Antibody Fv design against a dinitrogenase iron-molybdenum cofactor biosynthesis domain

The target was a dinitrogenase iron-molybdenum cofactor biosynthesis domain-containing protein from Spirochaetota.

Target sequence: MIRAIATDDKLTVSKVFGRARYFAIFKGDDSEPTFLEGTYAAEHGAGTGAAALLAGQGVQEAIGPEFGPKAQEALIQVGIALTIAKAGTSFAELVQR

Starting heavy and light chains, each numbered sequentially: VH: EVQLQQSGAELVRPGALVKLSCKASGFGRFSRKIHWVKQRPEQGLELIGWISLGSGKTIYDPKFQDKASITADTSSNTAYLQLSSLTSEDTAVYYCARSNVYELAYWGQGTTLTVSS VL: DIKMTQSPSSMSASLGESVTITCKASRDIDNYLSWYQQKPWKSPKTLIYYATTLADGVPSRFSGSGSGQDYSLTISSLESDDTATYYCLQRFSKLGTFGSGTKLELK

Predicted starting complex, target first:
Amino acid sequence: MIRAIATDDKLTVSKVFGRARYFAIFKGDDSEPTFLEGTYAAEHGAGTGAAALLAGQGVQEAIGPEFGPKAQEALIQVGIALTIAKAGTSFAELVQR
Amino acid sequence: EVQLQQSGAELVRPGALVKLSCKASGFGRFSRKIHWVKQRPEQGLELIGWISLGSGKTIYDPKFQDKASITADTSSNTAYLQLSSLTSEDTAVYYCARSNVYELAYWGQGTTLTVSS
Amino acid sequence: DIKMTQSPSSMSASLGESVTITCKASRDIDNYLSWYQQKPWKSPKTLIYYATTLADGVPSRFSGSGSGQDYSLTISSLESDDTATYYCLQRFSKLGTFGSGTKLELK
């Protein structure tokens, strides 16, 4: 029900998940996201940090273009489903899928 | 492809009640809101409220709170707008529109309601 | 309760000119603003969303600008097909609010 899309520009899917500048959080029935600042500036563990951030928001599905092995493991560990979407795909297209 | 098909024109008397429908087709990964919009002749657009087809949650503009009732049938992806205690001020075209992330992306064709004494 | 002040209410312009339509919100709406075109007897069509992003299939002579409380739609190289009423919509609030509209006619 709560979903996150990794993004660098608040309009399209980011180039990578763990280094995304923002996460767009879609709660329940709302099609209008709120934005969290991502863990893009972390010196290490950006993907693990992103997974923890999203888990703290109650996110159930993470949508991103590429999940590195550490990010994938962290997301699975916290019970967040992964969905791959091509980098640059617009939010408008994604919410119609 | 997402499409919104609205019910046909209505001619009703003052004090009556009318129920307009909006059938959405297409599927998405996110819950979708159906908005109802009023446009009186030669006037601008007014948001009445919306319903989520997923949860049934509704939000109304306070100005329409005692006038309008928005419901949905999730099995048929149909939203309804019920208008009560009709007056000449309710004569308008009523649109349904489906929101997308930042916009009202899909619009029905509109239903003309005429309240005639 | 967010008020949208749209201006002008109407205007005339010549083919090939540029026009600018403005919307001012009663508070910061963080770029949650979209612009719509409505032709007579037709449903509205999205031109711009998120203040500056051009909707698919919309000519680039339409552009959006602004931030905070102040937003503008600019239409350059006006064509006769641009005769329409234009609306802004804020969706920062749960419901949203339309501007009052701007009727544009080509001379």
């Amino acid at each position: 029900m709560i979903r996150a899309i990794a993004t660098d520009d608040k309009l399209t899917v980011s180039k990578v998940f763990g280094r995304a500048r923002y996460f767009a959080i879609f709660k329940g029935d709302d099609s209008e996201p709120t934005f969290l600042e991502g863990t893009y500036a972390a010196e290490h563990g950006a993907g693990t940090g992103a997974a923890a951030l999203l888990a703290g928001q109650g996110v159930q599905e993470a949508i991103g273009p590429e999940f590195g092995p550490k990010a994938q493991e962290a997301l699975i560990q916290v019970g967040i489903a992964l969905t791959i979407a091509k980098a640059g795909t617009s939010f408008a297209e994604l919410v119609q899928r | 492809e997402v499409q919104l098909q609205q019910s046909g024109a209505e001619l009703v008397r003052p004090g009556a009640l009318v129920k307009l429908s909006c059938k959405a087709s297409g599927f998405g990964r996110f819950s979708r809101k159906i908005h109802w919009v009023k446009q009186r002749p030669e006037q601008g657009l007014e948001l009445i409220g919306w319903i989520s087809l997923g949860s049934g949650k509704t939000i109304y503009d306070p100005k329409f709170q005692d006038k309008a009732s928005i419901t949905a049938d999730t099995s048929s992806n149909t939203a309804y707008l019920q208008l009560s205690s009709l007056t000449s001020e309710d004569t308008a075209v009523y649109y349904c529109a489906r929101s997308n992330v930042y916009e009202l992306a899909y619009w029905g064709q509109g239903t003309t309601l005429t309240v005639s004494s | 309760d967010i008020k949208m002040t749209q201006s002008p209410s109407s205007m005339s312009a010549s083919l090939g000119e540029s026009v600018t339509i403005t919307c001012k919100a009663s508070r910061d709406i963080d770029n949650y603003l979209s612009w719509y075109q409505q032709k007579p007897w037709k449903s509205p069509k999205t031109l711009i969303y998120y203040a500056t992003t051009l909707a698919d299939g919309v000519p680039s002579r339409f552009s959006g600008s602004g931030s905070g409380q102040d937003y503008s739609l600019t239409i350059s190289s006006l064509e006769s097909d641009d005769t329409a009423t234009y609306y802004c919509l804020q969706r920062f609030s749960k419901l949203g609010t339309f501007g009052s509209g701007t009727k544009l006619e080509l001379k």

All structures and binding effects described here were predicted by computation, not measured in a laboratory.

Candidate 1. Heavy valine 101, in CDR-H3, was changed to tyrosine. The valine had rested against the target's Phe26, Pro33, Phe91 and Val95. The replacement was predicted to be a large loss for binding, and the starting sequence remained the working design. No reliable bound structure emerged, perhaps because this hydrophobic site had too little room for a phenol ring.

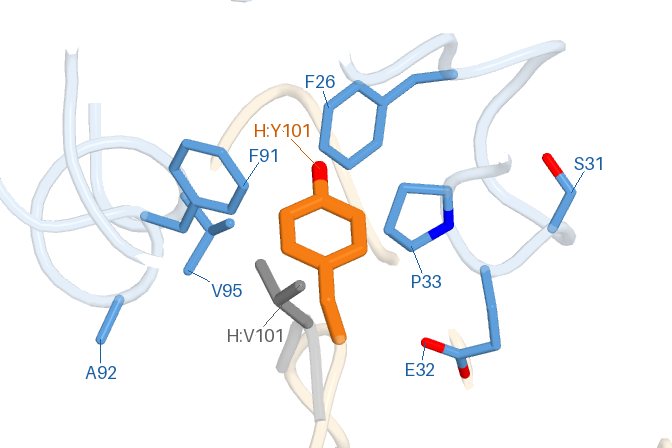
Heavy valine 101 to tyrosine near target Phe26, Pro33, Phe91 and Val95, with the old side chain gray, the new one orange and target residues blue. The close-ups each come from a single predicted structure, whose polar contacts are dashed; the text goes by what most predictions agree on, which may be fewer bonds.

Candidate 2. Two replacements were made in CDR-H1: heavy phenylalanine 30 to tryptophan and heavy serine 31 to isoleucine. The phenylalanine had contacted target Arg3, Phe26 and Val95, while the serine only grazed target Asp29. Computed scoring placed the pair above the working design, and both were carried forward. Heavy Trp30 kept the old contacts and added target Ile5 and Ile63, and heavy Ile31 met target Val95, although heavy Arg29 lost a backbone hydrogen bond to target Arg3. Fuller coverage of the hydrophobic surface probably helped, but neither replacement could be credited alone.

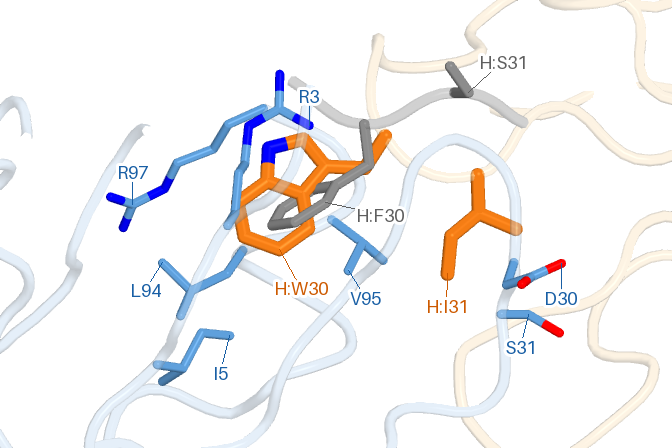
Heavy phenylalanine 30 to tryptophan and serine 31 to isoleucine, with target Arg3, Ile5 and Val95.

Candidate 3. Light arginine 91, in CDR-L3, was changed to tyrosine. The arginine had formed a salt bridge with target Glu32. The modelled effect on binding, judged against the working design, was neutral, and arginine stayed. The tyrosine lay against that glutamate, which also lost its salt bridge to heavy Lys33. These charge pairs were apparently replaceable, as salt bridges exposed to water often are.

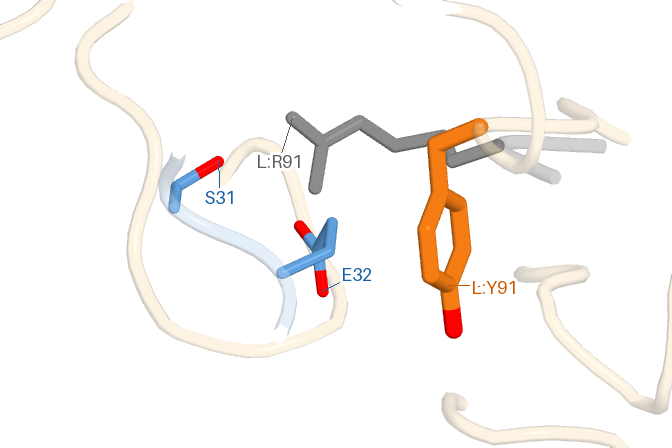
Light arginine 91 to tyrosine, with target Ser31 and Glu32.

Candidate 4. Light tyrosine 50, in CDR-L2, was changed to asparagine. Its ring had lain against Lys10 and Leu11 in a target loop. Asparagine was predicted to be a severe loss for binding and was discarded. The complex could not be modelled with confidence. A short, polar amide was probably a poor cover for the target's leucine.

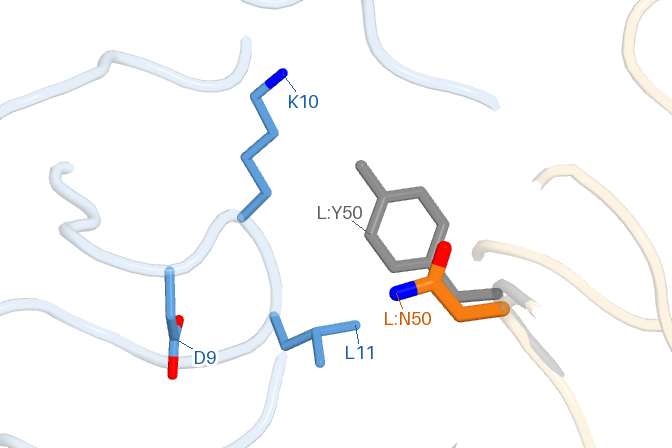
Light tyrosine 50 to asparagine, with target Asp9, Lys10 and Leu11.

Candidate 5. Light threonine 53, in CDR-L2, was changed to tyrosine, and light lysine 94, in CDR-L3, to glutamate. The threonine had just brushed target Leu11, and the lysine had no persistent target contact. Predicted binding placed this candidate far below the working design, so neither replacement was kept. Light Tyr53 settled against target Leu11, while light Glu94 made no lasting contact. The contacts did not explain the decline, though added negative charge may have been unwelcome near the acidic target loop running from Asp29 to Glu32.

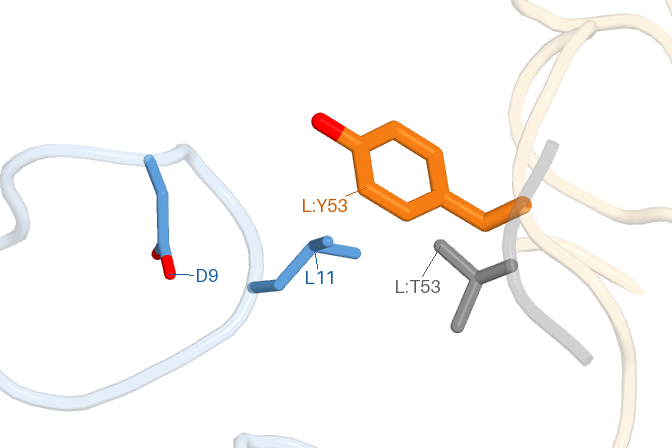
Light threonine 53 to tyrosine, with target Asp9 and Leu11.

Candidate 6. Heavy asparagine 100, in CDR-H3, was changed to tryptophan. The asparagine had sat against Ala92 on a target helix. The expected effect on binding was a reduction, and asparagine was retained. Yet the tryptophan touched target Ala92, Val95 and Gln96 and hydrogen-bonded to the Ala92 backbone, while heavy Ser99 gained a hydrogen bond to target Ser31. These additions did not account for the result; a bulky ring may have been awkward to accommodate beside the helix.

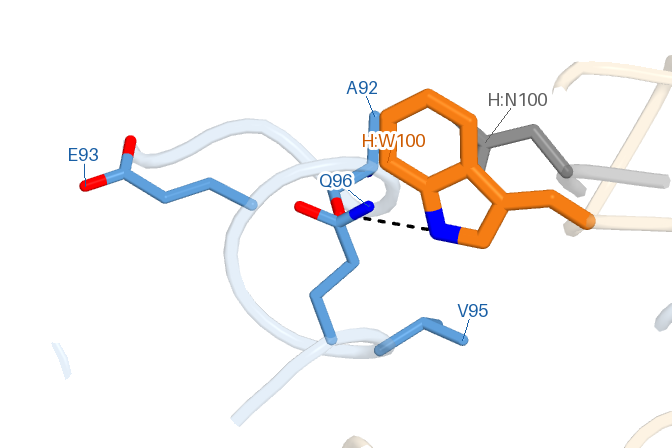
Heavy asparagine 100 to tryptophan, with target Ala92, Val95 and Gln96.

Candidate 7. Heavy glycine 28, in CDR-H1, was changed to leucine, and light tyrosine 50 to alanine. The glycine had lightly touched target Val95, Gln96 and Arg97, and the tyrosine had covered target Lys10 and Leu11. Together they were a large predicted loss for binding and were dropped. No dependable binding arrangement was found. Alanine may have left target Leu11 uncovered, or leucine may have strained a loop that needed glycine's flexibility; the two effects could not be separated.

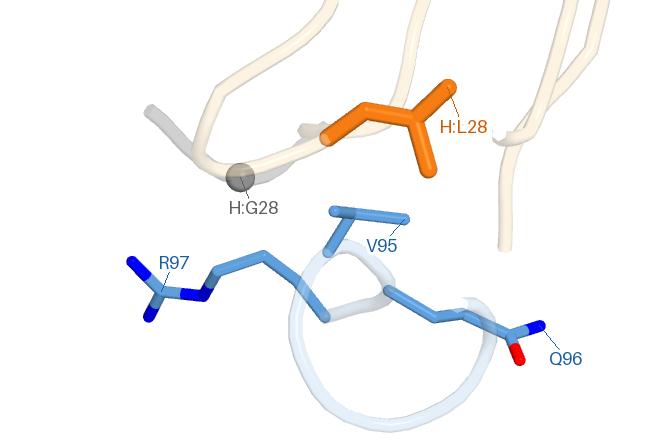
Heavy glycine 28 to leucine, with target Val95, Gln96 and Arg97.

Candidate 8. Light tyrosine 50, the neighbor of target Lys10 and Leu11, was changed to leucine. Computed scoring put this candidate about level with the working design, which kept its tyrosine. The leucine held the contact with target Leu11 but not with Lys10. Taken with the asparagine and alanine candidates, this suggested that the position needed a sizable hydrophobic side chain, though not necessarily an aromatic one.

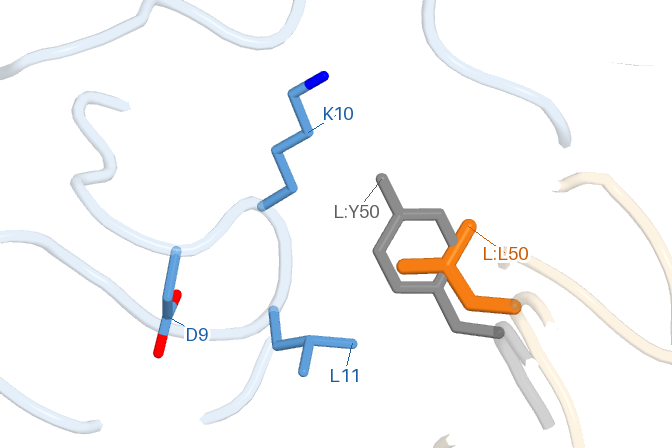
Light tyrosine 50 to leucine, with target Asp9, Lys10 and Leu11.

Candidate 9. Heavy tryptophan 30 was changed to methionine. The tryptophan had spanned target Arg3, Ile5, Phe26, Ile63 and Val95. The effect on predicted binding was neutral, and tryptophan remained. Methionine gave up target Ile5 and Ile63, and light Tyr32 lost its hydrogen bond to the target Pro33 backbone. However, heavy Ile31 reached target Phe26, and heavy Arg32 gained packing and a backbone hydrogen bond with target Asp29. Adjustment by these neighbors may have compensated for the smaller side chain.

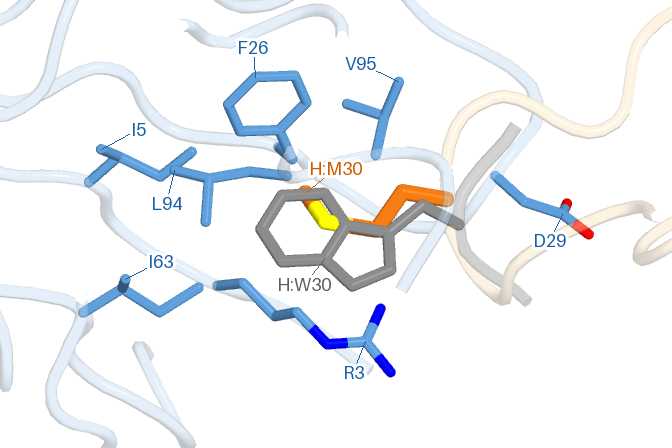
Heavy tryptophan 30 to methionine, with target Arg3, Ile5, Phe26, Ile63 and Val95.

Candidate 10. Heavy valine 101, seated among target Phe26, Pro33, Phe91 and Val95, was changed to methionine. This was modelled as a major loss for binding, and valine stayed. The methionine kept target Phe26, Pro33 and Phe91 but exchanged Val95 for Phe35. Since tyrosine had also fared badly, the site seemed to require a compact shape as well as hydrophobicity.

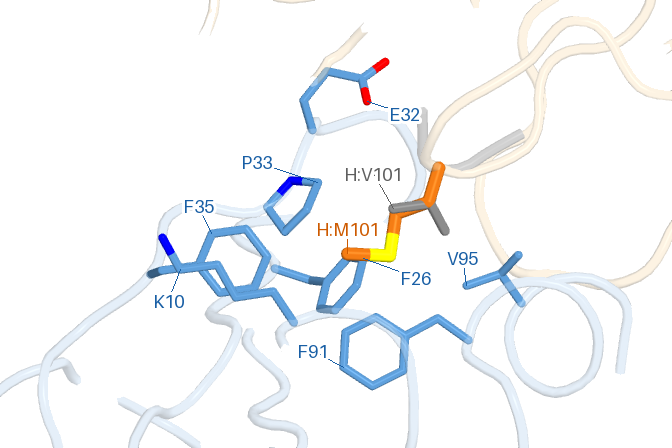
Heavy valine 101 to methionine, with target Phe26, Pro33, Phe35, Phe91 and Val95.

Candidate 11. Light arginine 91, the salt-bridge partner of target Glu32, was changed to threonine. Scoring of predicted binding placed it above the working design, and threonine was adopted. It packed against the glutamate and hydrogen-bonded to it. Heavy Lys33 and the heavy Tyr102 backbone gained hydrogen bonds to target Ser31, while heavy Arg29, Lys33 and Val101 lost contacts with target Arg97, Asp30 and Pro33, respectively. A short hydroxyl side chain may have let this target loop settle better than arginine or tyrosine had.

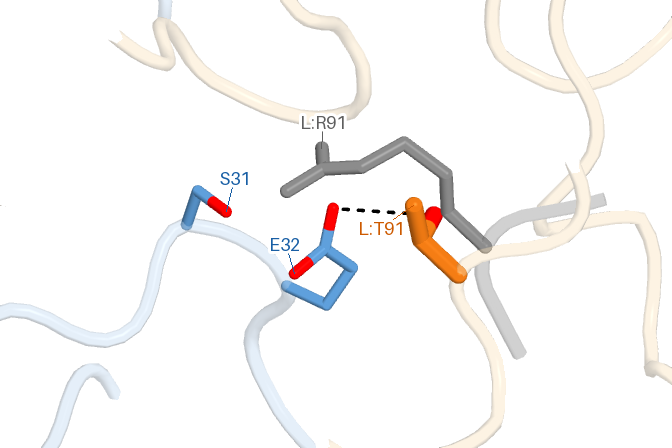
Light arginine 91 to threonine, with target Ser31 and Glu32.

Candidate 12. Heavy tyrosine 102, in CDR-H3, was changed to asparagine. The tyrosine had lain against target Leu11 and Pro33 and hydrogen-bonded to the target Lys10 backbone, while its own backbone bonded to that of target Ser31. The computed effect on binding was a steep reduction, and the replacement was rejected. No trustworthy complex was obtained. Asparagine could form hydrogen bonds, but probably lacked the reach and surface to bridge these target loops.

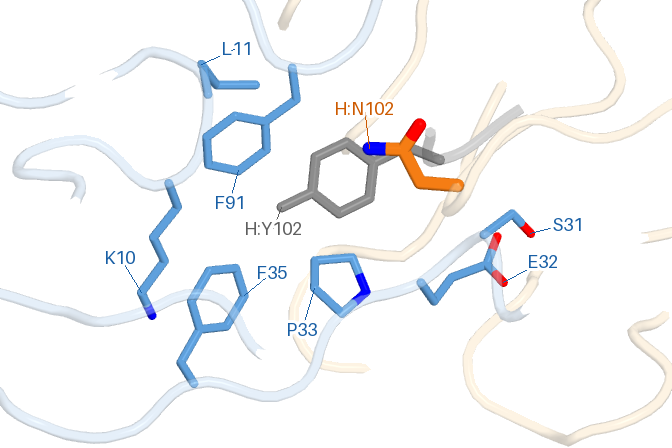
Heavy tyrosine 102 to asparagine, laid onto the earlier design's pose, with target Lys10, Leu11, Ser31 and Pro33.

Candidate 13. Heavy lysine 33, in CDR-H1, was changed to arginine, and heavy serine 99, in CDR-H3, to tryptophan. The lysine had contacted target Asp29 and hydrogen-bonded to target Ser31, which the serine only skimmed. The pair was an expected loss for binding and was not kept. The arginine bonded to the backbones of target Asp29 and Asp30 and formed a salt bridge with target Glu32, against which the tryptophan also lay. However, heavy Tyr102 and light Thr91 lost their hydrogen bonds to this loop, and heavy Val101 traded target Phe26 for Pro33. The combined bulk may have displaced better-fitting contacts.

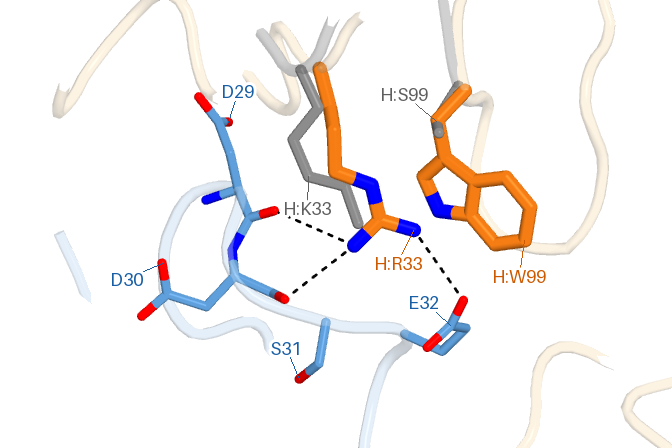
Heavy lysine 33 to arginine and serine 99 to tryptophan, with target Asp29, Asp30, Ser31 and Glu32.

Candidate 14. Heavy isoleucine 31, which had touched target Ser31 and Val95, was changed to phenylalanine. Modelled binding came out roughly level with the working design, and isoleucine remained. The ring added target Phe26 and Glu32, heavy Lys33 shifted its hydrogen bond from target Ser31 to the Asp30 backbone, and heavy Val101 regained target Pro33. Heavy Ser52 and Tyr102 lost hydrogen bonds to target Asp29 and Ser31, respectively, so the gains and losses plausibly cancelled.

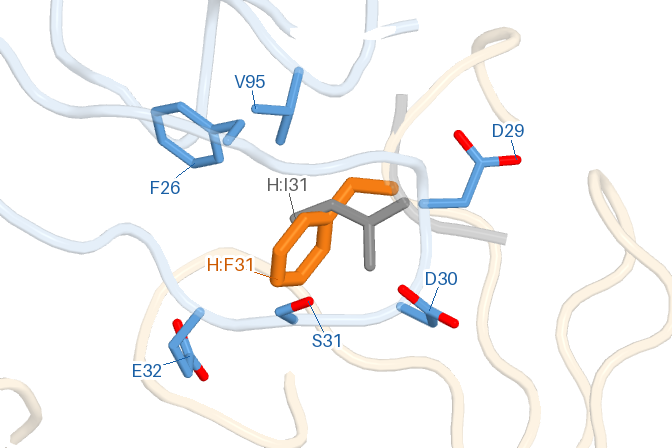
Heavy isoleucine 31 to phenylalanine, with target Phe26, Ser31, Glu32 and Val95.

Candidate 15. Heavy tyrosine 102, which linked target Lys10 and Leu11 with Ser31 and Pro33, was changed to arginine. The predicted effect was a sharp reduction in binding, and tyrosine stayed. The model gave no convincing bound arrangement. Arginine had length, but its flexible, charged side chain probably substituted poorly for a ring between leucine and proline.

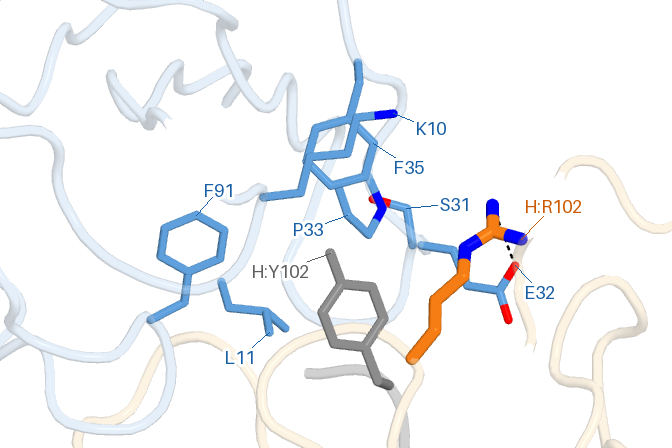
Heavy tyrosine 102 to arginine, with target Lys10, Leu11, Ser31 and Pro33.

Candidate 16. Heavy tyrosine 102, with its ring against target Leu11 and Pro33 and its hydrogen bond to target Lys10, was changed to isoleucine. This was computed to be a large loss for binding and was set aside. Again the complex could not be placed reliably. Hydrophobicity alone appeared insufficient, since isoleucine offered neither a flat ring nor a hydroxyl.

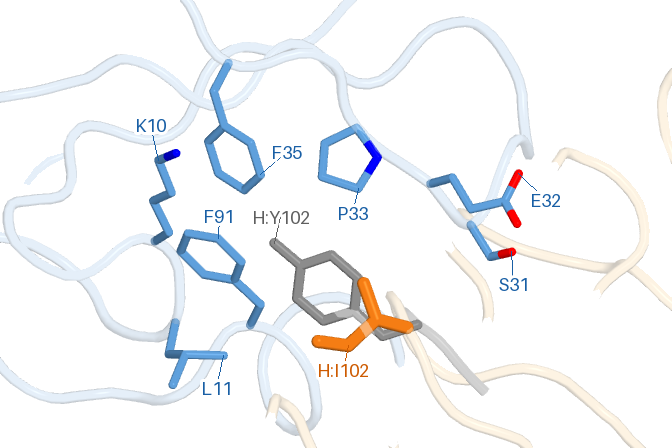
Heavy tyrosine 102 to isoleucine, with target Lys10, Leu11, Ser31 and Pro33.

Candidate 17. Heavy asparagine 100, which rested on target Ala92, was changed to phenylalanine. Computed scoring put it far below the working design, and asparagine was kept. The ring lay on target Val95 and Gln96 instead. Heavy Arg29, Trp30 and Val101 picked up contacts, but heavy Tyr102 lost its backbone bond to target Ser31, and light Thr91 no longer packed against target Glu32. As with tryptophan, a ring here may have disturbed the antibody's seating beside the helix.

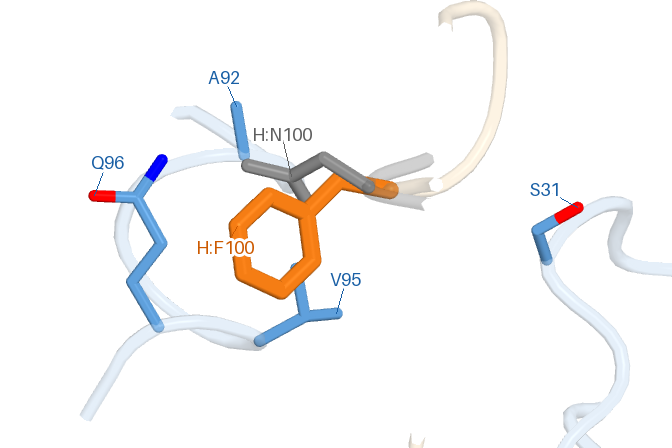
Heavy asparagine 100 to phenylalanine, with target Ala92, Val95 and Gln96.

Candidate 18. Light tyrosine 32, in CDR-L1, was changed to arginine. The tyrosine had lain against target Glu32 and hydrogen-bonded to the target Pro33 backbone. The predicted effect on binding was an improvement, and arginine entered the working design. It preserved both interactions and added a salt bridge to the glutamate. The benefit probably came from supplying a complementary charge without sacrificing the existing fit.

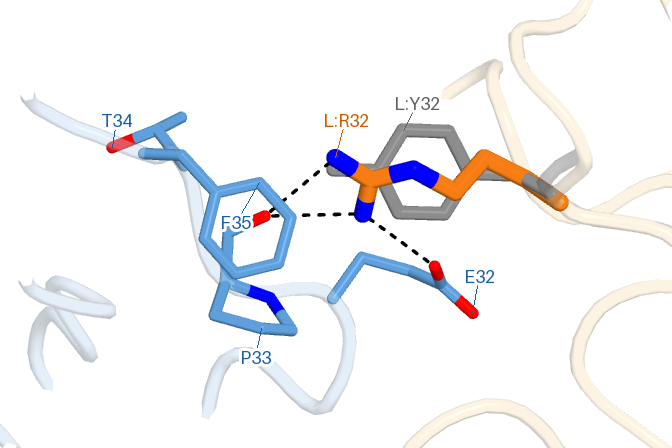
Light tyrosine 32 to arginine, with target Glu32, Pro33, Thr34 and Phe35.

Candidate 18 was the best design overall, with a confidently modelled interface and far better predicted binding than the start. It carried heavy Trp30 and Ile31 and light Thr91 and Arg32.

Final sequences: VH: EVQLQQSGAELVRPGALVKLSCKASGFGRWIRKIHWVKQRPEQGLELIGWISLGSGKTIYDPKFQDKASITADTSSNTAYLQLSSLTSEDTAVYYCARSNVYELAYWGQGTTLTVSS VL: DIKMTQSPSSMSASLGESVTITCKASRDIDNRLSWYQQKPWKSPKTLIYYATTLADGVPSRFSGSGSGQDYSLTISSLESDDTATYYCLQTFSKLGTFGSGTKLELK

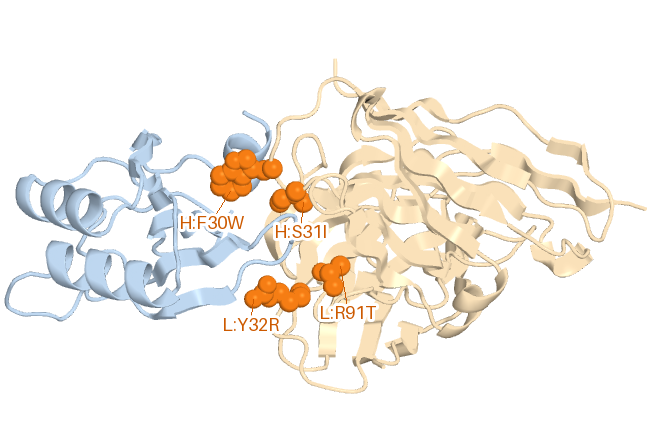
The whole final complex, with the target pale blue, the binder pale orange and the side chains that differ from the start shown as orange spheres.

Against the target's hydrophobic surface, the predictions favored a compact valine at heavy 101, among target Phe26, Pro33, Phe91 and Val95, and tyrosine at heavy 102, reaching target Lys10 and Leu11. There was more freedom nearby: tryptophan or methionine served at heavy 30, isoleucine or phenylalanine at heavy 31, and tyrosine or leucine at light 50. Around the acidic target loop, they favored a short hydrogen-bonding threonine at light 91 and an arginine at light 32, both engaging target Glu32, with heavy Lys33 and Ser52 retained opposite target Ser31 and Asp29.

The predictions disfavored larger side chains at heavy 101, aromatic rings in place of heavy Asn100, every replacement tried for heavy Tyr102, a small polar residue at light 50, and enlarging heavy 33 and 99 together. Added contacts did not by themselves improve predicted binding; side chains whose size and chemistry matched the local target surface fared best.